Side-chain swaps in a minibinder against a Sutcliffiella GrpB family protein

The binder covers a surface of the target, a GrpB family protein from Sutcliffiella, made up of its N-terminal segment, several loops and strands, and adjoining helices. The starting design, 72 residues long, lays its second and third helices against this surface and extends its C-terminal tail between the target's strands and helices. All structures and binding effects described here are computed and await experimental testing.

Target sequence: MSRKMRVVDYDPTWSKLFHIEKKHLEEIMTDNVLAVHHIGSTAIPGIKAKPVIDILIEVHSLQKVDEMEIKLSNLGYVGKGENGIPDRRFFQKGGDNRTHHVHCYKKGNPEVKRHILFRDYLRTHLNRALEYSRLKEELSIKFFQDPHGYVEGKNEFVQMIDEKVNQLINSKRKREKD

Starting binder sequence: MLSDLSPEELLRRIRRLARYLAGADGRPAAARRELAALMAAYKNNPEASPEDNAEYEAIMEELWEKILDSPF

In silico complex, binder last:
Amino acid sequence: MSRKMRVVDYDPTWSKLFHIEKKHLEEIMTDNVLAVHHIGSTAIPGIKAKPVIDILIEVHSLQKVDEMEIKLSNLGYVGKGENGIPDRRFFQKGGDNRTHHVHCYKKGNPEVKRHILFRDYLRTHLNRALEYSRLKEELSIKFFQDPHGYVEGKNEFVQMIDEKVNQLINSKRKREKD
Amino acid sequence: MLSDLSPEELLRRIRRLARYLAGADGRPAAARRELAALMAAYKNNPEASPEDNAEYEAIMEELWEKILDSPF
């Protein structure tokens, strides 16, 4: 295993680092950008996270993202194509000492809403956020160099949060129709 | 019968499910259970060659990298 799971205490400067990188990415990608979101665990105050800034970009055209690969490379990004998730463009910065991930999706891709709602739910449900933080730390220790065990334990929690988010959406939608 | 599958067929199924599970967090519990059963069957298969074991380890490393790249 070439990279190690490293989980650190929340660092309030992560929001500032996101905003610095957002500005650079918007300058490169110009009018193809619809929105830029801070996602992942570094976007959730108070919890332990890998110290990697995950950035989700909504774009008009993935083809235009592909055309920007050289300009993104000048900012230090290495493009990985879909990297296992259809209709995504994934870029990484920092090599083995990863600092940023960029996830580009076309407007309307359901993964955009999923990431934003997952983040927002944990931002407003501190006990669940702390539970997630402890779970990731425990799994990284218990399943050191056992990726199946790590994924198994984490996926159960992620699925539970997705279900709770869907329940809230359905309750809000039902009230608005009534 | 997973015990009837060759190491090569077990590895093909393991790779497919590992990539599916690594591609998006929150995949159904049935897929996680199937991967666990396949991994157990592979580990218990006496016919696995050194080449098969090297492929198994490559699959596990790929899964680890996807876990580390996940924003979840």

Each variant is compared with the baseline, the best design up to that point. Swapped residues always belong to the binder, and the partners they contact belong to the target.

1. R32N, E65Y and D69L replace charged residues. Arg32, in the second helix, forms a salt bridge with Glu152; in the third helix, Glu65 pairs with Arg3, and Asp69 with Arg3 and Arg98. The predicted effect is negative. No reliable binding pose emerges, plausibly because neutral side chains cannot maintain these charge pairs.

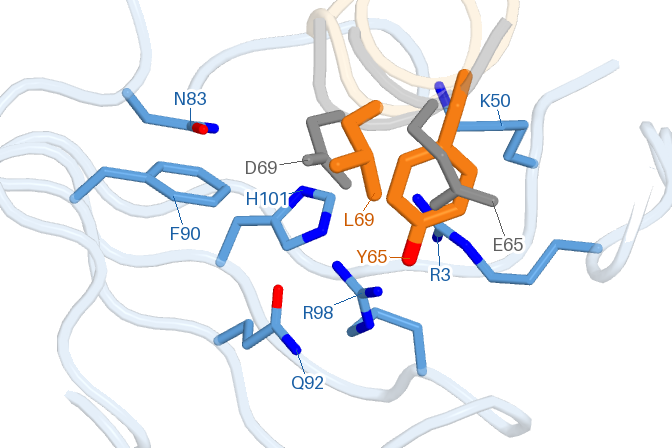
D69L and E65Y, overlaid on the earlier pose near target Arg3, Phe90 and Arg98, with old side chains gray, new ones orange and target residues blue. Here and below, any dashes link polar atoms that lie close in one sampled model; the text counts only contacts that most of the models share.

2. G23A alters a first-helix residue that grazes Gly84 and Ile85, while F72E replaces the terminal ring lying against Arg114, His115, Phe118 and Val158. The variant scores far below the baseline. Its placement is uncertain; a carboxylate probably suits this partly hydrophobic pocket poorly, although G23A may contribute.

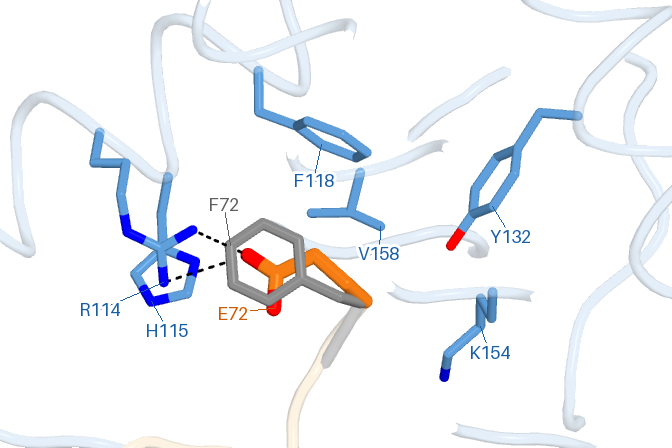
F72E with target Arg114, His115, Phe118 and Val158.

3. L63M, K66F and L68Q all fall in the third helix, where Leu63 touches Pro147, Lys66 hydrogen-bonds to Asn83, and Leu68 rests on Arg3 and Met5. The modelled interaction gets stronger, and all three swaps carry forward. Met63 now reaches His148 and Val151 as well, Phe66 lies against Asn83, and Gln68 hydrogen-bonds to the Lys4 backbone. Binder Arg27 also gains a salt bridge with Glu111. Flexible methionine may cover the helical patch better, but the swaps' contributions cannot be separated.

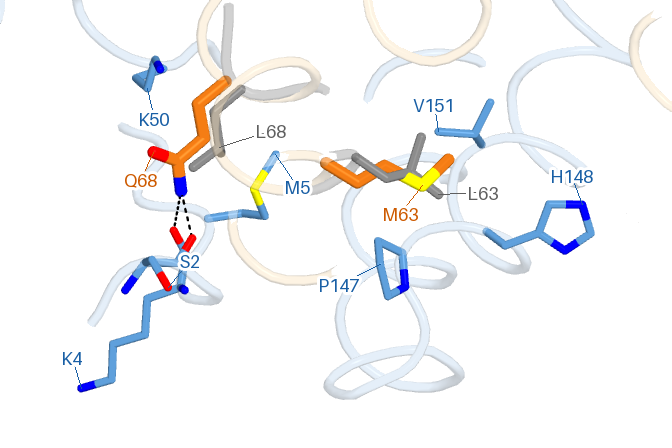
L68Q and L63M with target Lys4, Met5, Pro147, His148 and Val151.

4. R19L, M63W and F72M change the residues touching Gly84, the Pro147 patch and the Phe118 pocket, respectively. The combination is computed to be strongly unfavorable. With no dependable pose, the cause is unclear, though tryptophan may be too bulky for the space Met63 occupies.

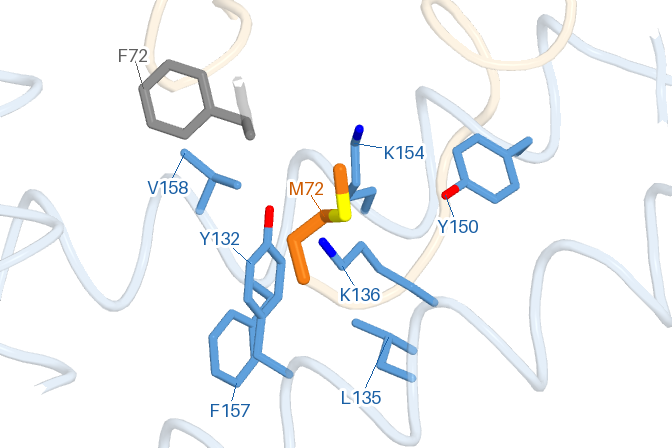
F72M, overlaid on the earlier pose, with target Tyr132, Tyr150, Lys154 and Val158.

5. G23D, G26V, R27K and M39E are made together. Gly23 brushes Ile85, the Gly26 backbone hydrogen-bonds to Asn155, Arg27 pairs with Glu111, and Met39 leans on His148. The modelled interaction gets much weaker. Asp23 remains peripheral, Val26 loses the hydrogen bond, and neither Lys27 nor Glu39 holds a partner. Valine may restrict a loop conformation that glycine allows, compounding the lost side-chain contacts.

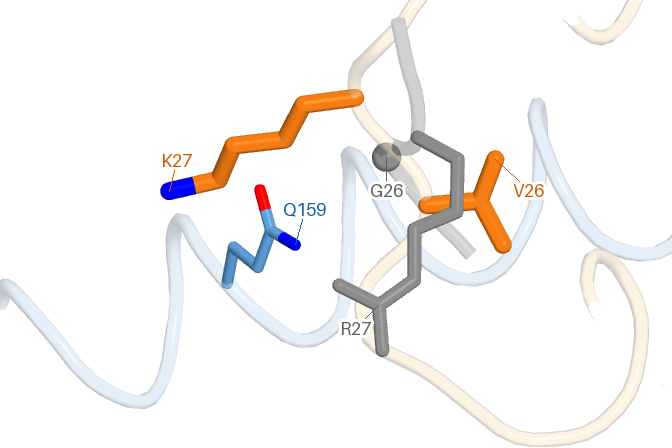
R27K and G26V near target Gln159, with the old binder overlaid on the new pose.

6. A24M, M39F, F66Y and I67R affect Ala24, at the fringe of Ile85 and Arg114; Met39, on His148; Phe66, on Asn83; and Ile67, against Pro147, Tyr150 and Val151. The predicted effect is strongly negative. Phe39 and Tyr66 keep their partners and Met24 stays marginal, but Arg67 loses Pro147 and Tyr150 and approaches Lys154. Replacing hydrophobic packing with charge repulsion is the likeliest cost.

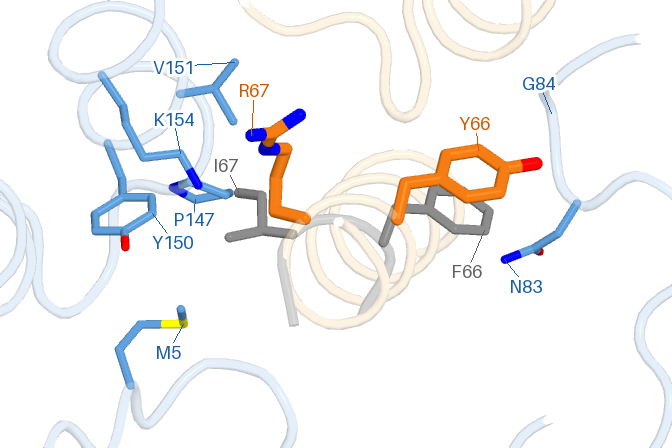
I67R and F66Y with target Asn83, Pro147, Tyr150, Val151 and Lys154.

7. F66H, P71R and F72Y alter the Asn83 contact and the tail, where Pro71 nestles against Ile39, Asp54, His103 and His115 and Phe72 occupies the Phe118 pocket. This variant scores far below the baseline. The model cannot place it confidently. A long, charged arginine may not fit the proline's site, though no swap is tested alone.

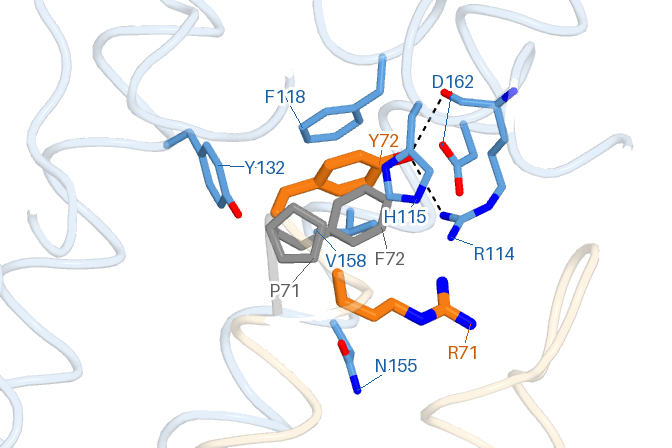
F72Y and P71R with target Arg114, His115, Phe118 and Asp162.

8. A18V and R33K change residues with no steady partner, A36G one that skims His148, and F72Y the ring in the Phe118 pocket. The set is computed to be favorable and becomes the baseline. Tyr72 keeps the ring's packing and adds a hydrogen bond to Arg114, while binder Arg32 gains a backbone hydrogen bond with His148. Val18, Lys33 and Gly36 add no contacts of their own. The hydroxyl plausibly helps, which would point to the other swaps as the problem in variant 7.

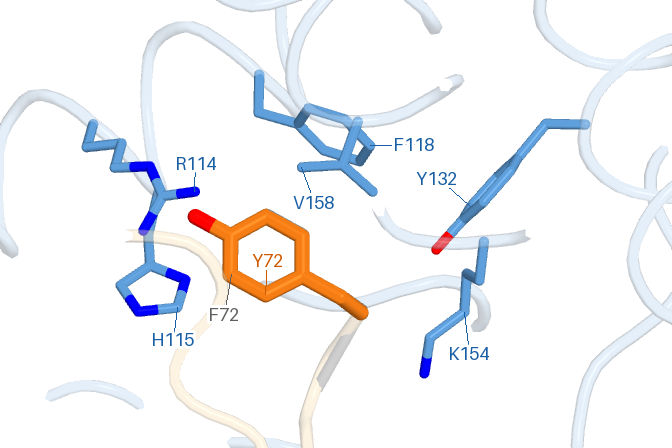
F72Y with target Arg114, His115, Phe118 and Val158.

9. W64R, I67V, P71L and Y72F span the third helix and tail. Trp64 spreads across Arg3, Met5, Phe144 through Pro147, and Tyr150; Ile67 shares Pro147 and Tyr150; Pro71 sits by His103; and Tyr72 bonds to Arg114. The modelled interaction weakens sharply. Arg64 loses Met5 and Tyr150, Val67 loses Pro147, and Phe72 lacks the Arg114 hydrogen bond, while Leu71 keeps the proline's partners. Reduced hydrophobic coverage probably accounts for part of the drop.

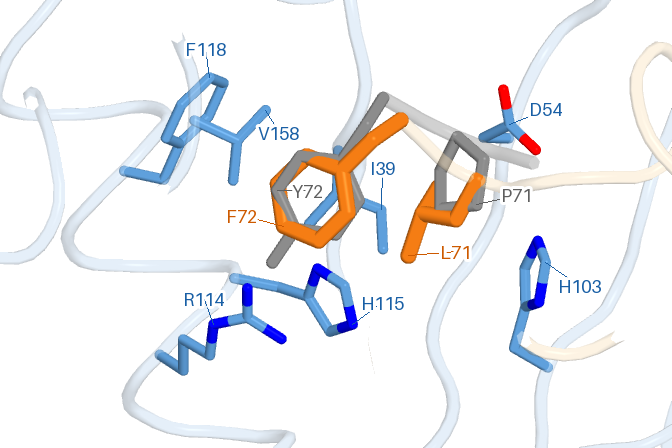
Y72F and P71L with target Ile39, His103, Arg114, His115 and Phe118.

10. G36L and Y72W enlarge Gly36, which only skims His148, and Tyr72, which bonds to Arg114. The predicted effect is negative and large. Leu36 contacts His148 and Glu152, but binder Arg32 loses its bonds to both. Trp72 leaves Arg114 and Val158 for Ile39, Gly40, Ser41 and Ile44. The extra bulk appears to displace established interactions.

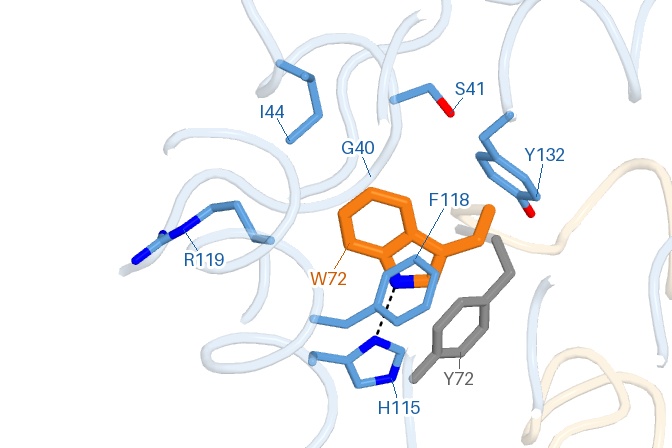
Y72W with target Gly40, Ser41, Ile44, His115 and Phe118.

11. R32K, E61K, F66M and Y72F replace the Glu152 salt-bridge partner, a residue glancing off Ser2, the ring on Asn83 and the tyrosine bonded to Arg114. The result scores far below the baseline. Lys61 rests on Ser2, but Lys32 forms no salt bridge, Met66 hardly reaches Asn83, and Phe72 lacks the hydroxyl. Conservative swaps can thus remove specific polar contacts, which may explain the decline.

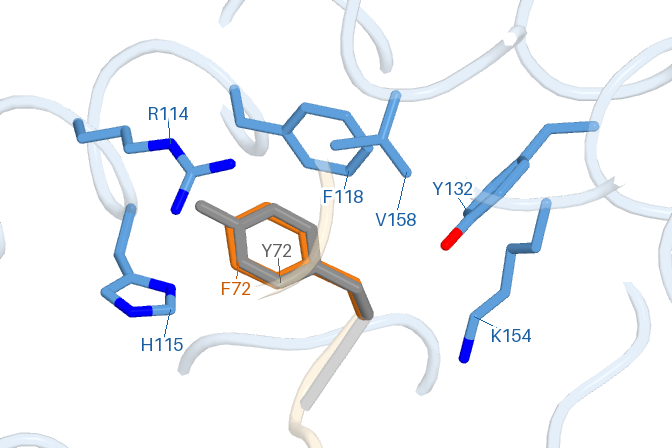
Y72F with target Arg114, His115, Phe118 and Val158.

12. M63F changes the residue on Pro147, His148 and Val151, and Y72L the one spanning Arg114, His115, Phe118 and Val158. The predicted effect is about neutral, and the baseline stays. Phe63 keeps the same partners, whereas Leu72 retains only His115 and Phe118. Either a hydrophobic side chain meets much of the pocket's need, or Phe63 offsets the loss.

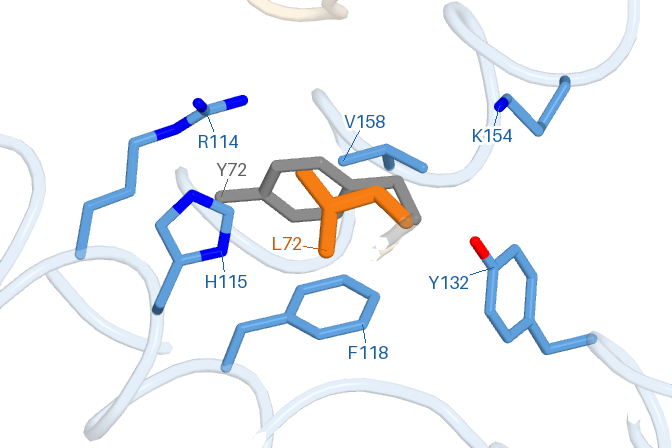
Y72L with target Arg114, His115, Phe118 and Val158.

13. R19N and R27K alter residues now only loosely near Gly84, and I67T the isoleucine on Pro147, Tyr150 and Val151. These swaps are computed to be strongly unfavorable. Asn19 and Lys27 remain peripheral, and Thr67 loses Pro147, as arginine and valine did. A smaller, more polar side chain probably covers this patch inadequately.

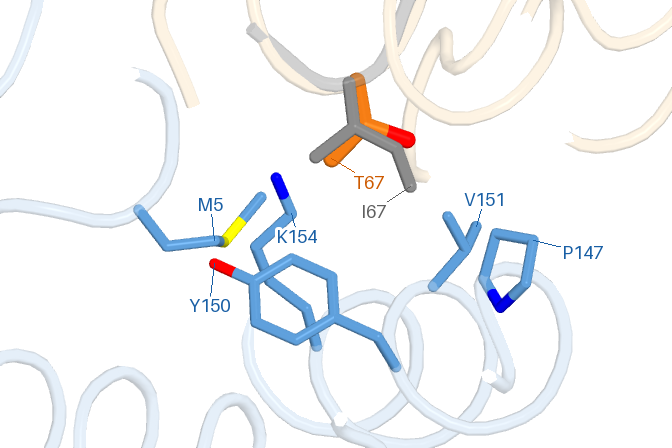
I67T with target Met5, Pro147, Tyr150 and Val151.

14. D25I, Q68Y, S70Y and P71E involve Asp25, loosely near Arg114; Gln68, bonded to the Lys4 backbone; Ser70, skirting Lys50 and Lys154; and Pro71, against Ile39 and Asp54. The variant falls far below the baseline in score. No trustworthy pose is found. Glutamate could be repelled by Asp54, and the tyrosines could crowd the tail.

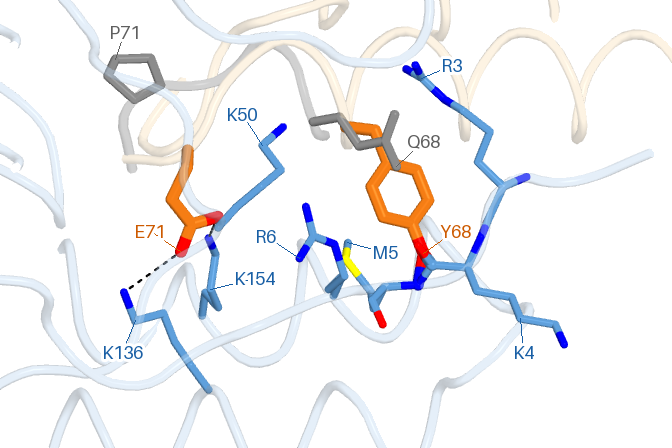
Q68Y and P71E with target Arg3, Lys4, Lys50 and Lys154.

15. R27V, Q68F and Y72M change Arg27, at the edge of Gly84 and Pro86, and the residues that hydrogen-bond to Lys4 and Arg114. The modelled interaction gets weaker. Val27 stays marginal, Phe68 spreads over Arg3, Met5, Lys50, Arg98 and His101, and Met72 stays in the pocket but loses Val158. The added packing apparently does not compensate for the missing hydrogen bonds.

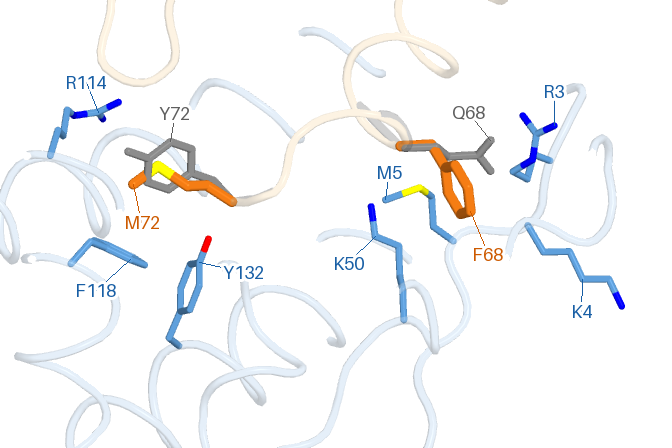
Y72M and Q68F with target Arg3, Met5, Lys50, Arg114 and Phe118.

16. A22Y, M39T, F66Y and Y72Q replace residues resting on Gly84, His148, Asn83 and the Phe118 pocket, respectively. The predicted effect is strongly negative. Tyr22 contacts Val151 instead, Tyr66 stays on Asn83, Thr39 loses His148, and Gln72 keeps Phe118 but leaves Arg114, His115 and Val158. The polar replacements at 39 and 72 probably sacrifice useful packing.

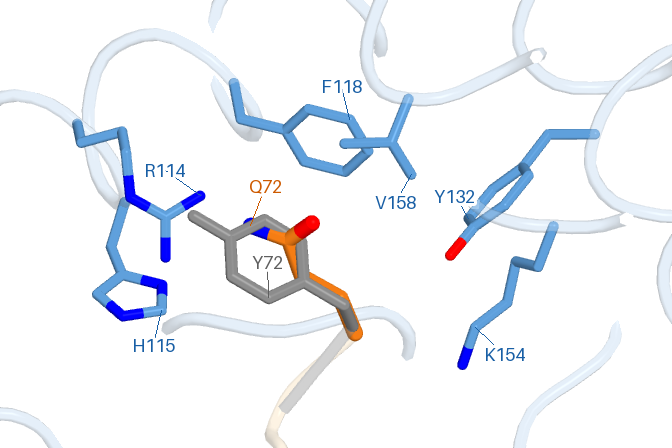
Y72Q with target Arg114, His115, Phe118 and Tyr132.

17. P28D, in the loop after the first helix, and N53K, in the third helix, change residues with no steady target contact. The variant scores above the baseline, and both swaps are kept. Neither new residue gains a partner, while binder Phe66 loses Asn83 and Gln68 its bond to Lys4. The contacts do not explain the gain; an effect on the binder's own conformation is possible.

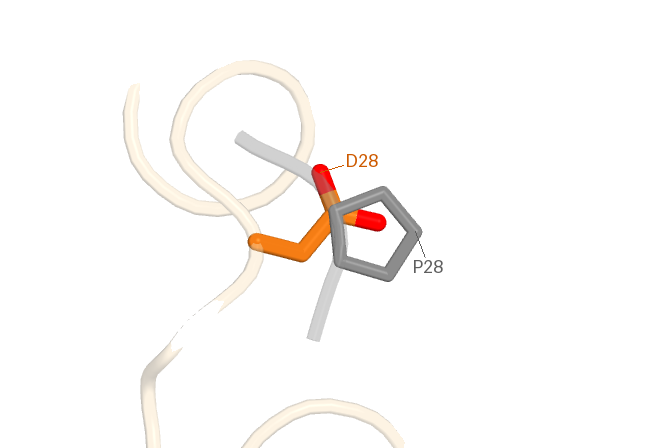
P28D, with no target residue close enough to be drawn.

18. A22L and E61D alter residues bordering Gly84 and Ser2, respectively. R27F replaces an arginine that now pairs with Glu111 and lies along Arg114. The combination is computed to be strongly unfavorable. Leu22 stays marginal, Asp61 touches Met1, and Phe27 rests on Arg114, Asn155, Val158 and Gln159. Losing the Glu111 salt bridge may outweigh this packing, and binder Arg32 and Met63 also lose Val151.

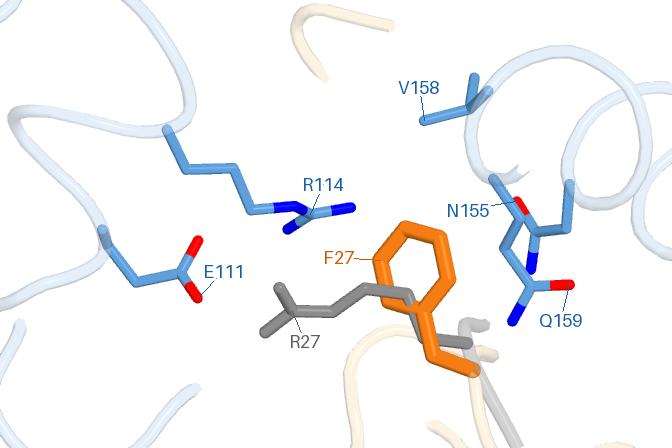
R27F with target Glu111, Arg114, Asn155, Val158 and Gln159.

The best design is variant 17, which carries A18V, P28D, R33K, A36G, N53K, L63M, K66F, L68Q and F72Y. It scores far above the starting design, and its interface is predicted with confidence.

Final binder sequence: MLSDLSPEELLRRIRRLVRYLAGADGRDAAARKELGALMAAYKNNPEASPEDKAEYEAIMEEMWEFIQDSPY

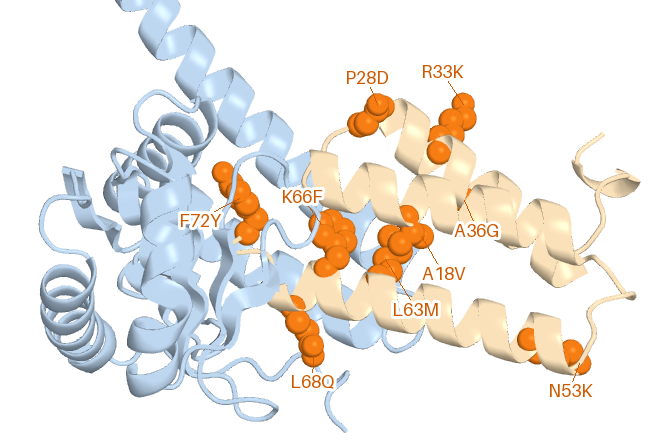
The final complex, with the target pale blue, the binder pale orange and side chains that differ from the start as orange spheres.

For this target, the predictions favor hydrophobic coverage of Met5, Pro147, His148, Tyr150 and Val151. The binder supplies it with Trp64, Ile67 and methionine, or possibly phenylalanine, at 63, supported by Leu35, Met39 and Met60. In the tail, they favor compact Pro71 against target Ile39 and His103, followed by a hydrophobic residue in the Phe118 pocket. Tyrosine there also hydrogen-bonds to target Arg114 and His115, although leucine is tolerated alongside Phe63. Around this core, the preferred charges are binder Arg27 facing Glu111, Arg32 facing Glu152, Asp25 facing Arg114 and Asp69 facing Arg98.

The predictions disfavor variants with charged or smaller residues at binder positions 64 and 67, polar residues at 39, added bulk at 36, replacements for Pro71, or glutamate, glutamine or tryptophan at 72. Variants with lysine in place of Arg27 or Arg32 also score lower. Because every variant combines swaps, these preferences for individual positions remain inferences.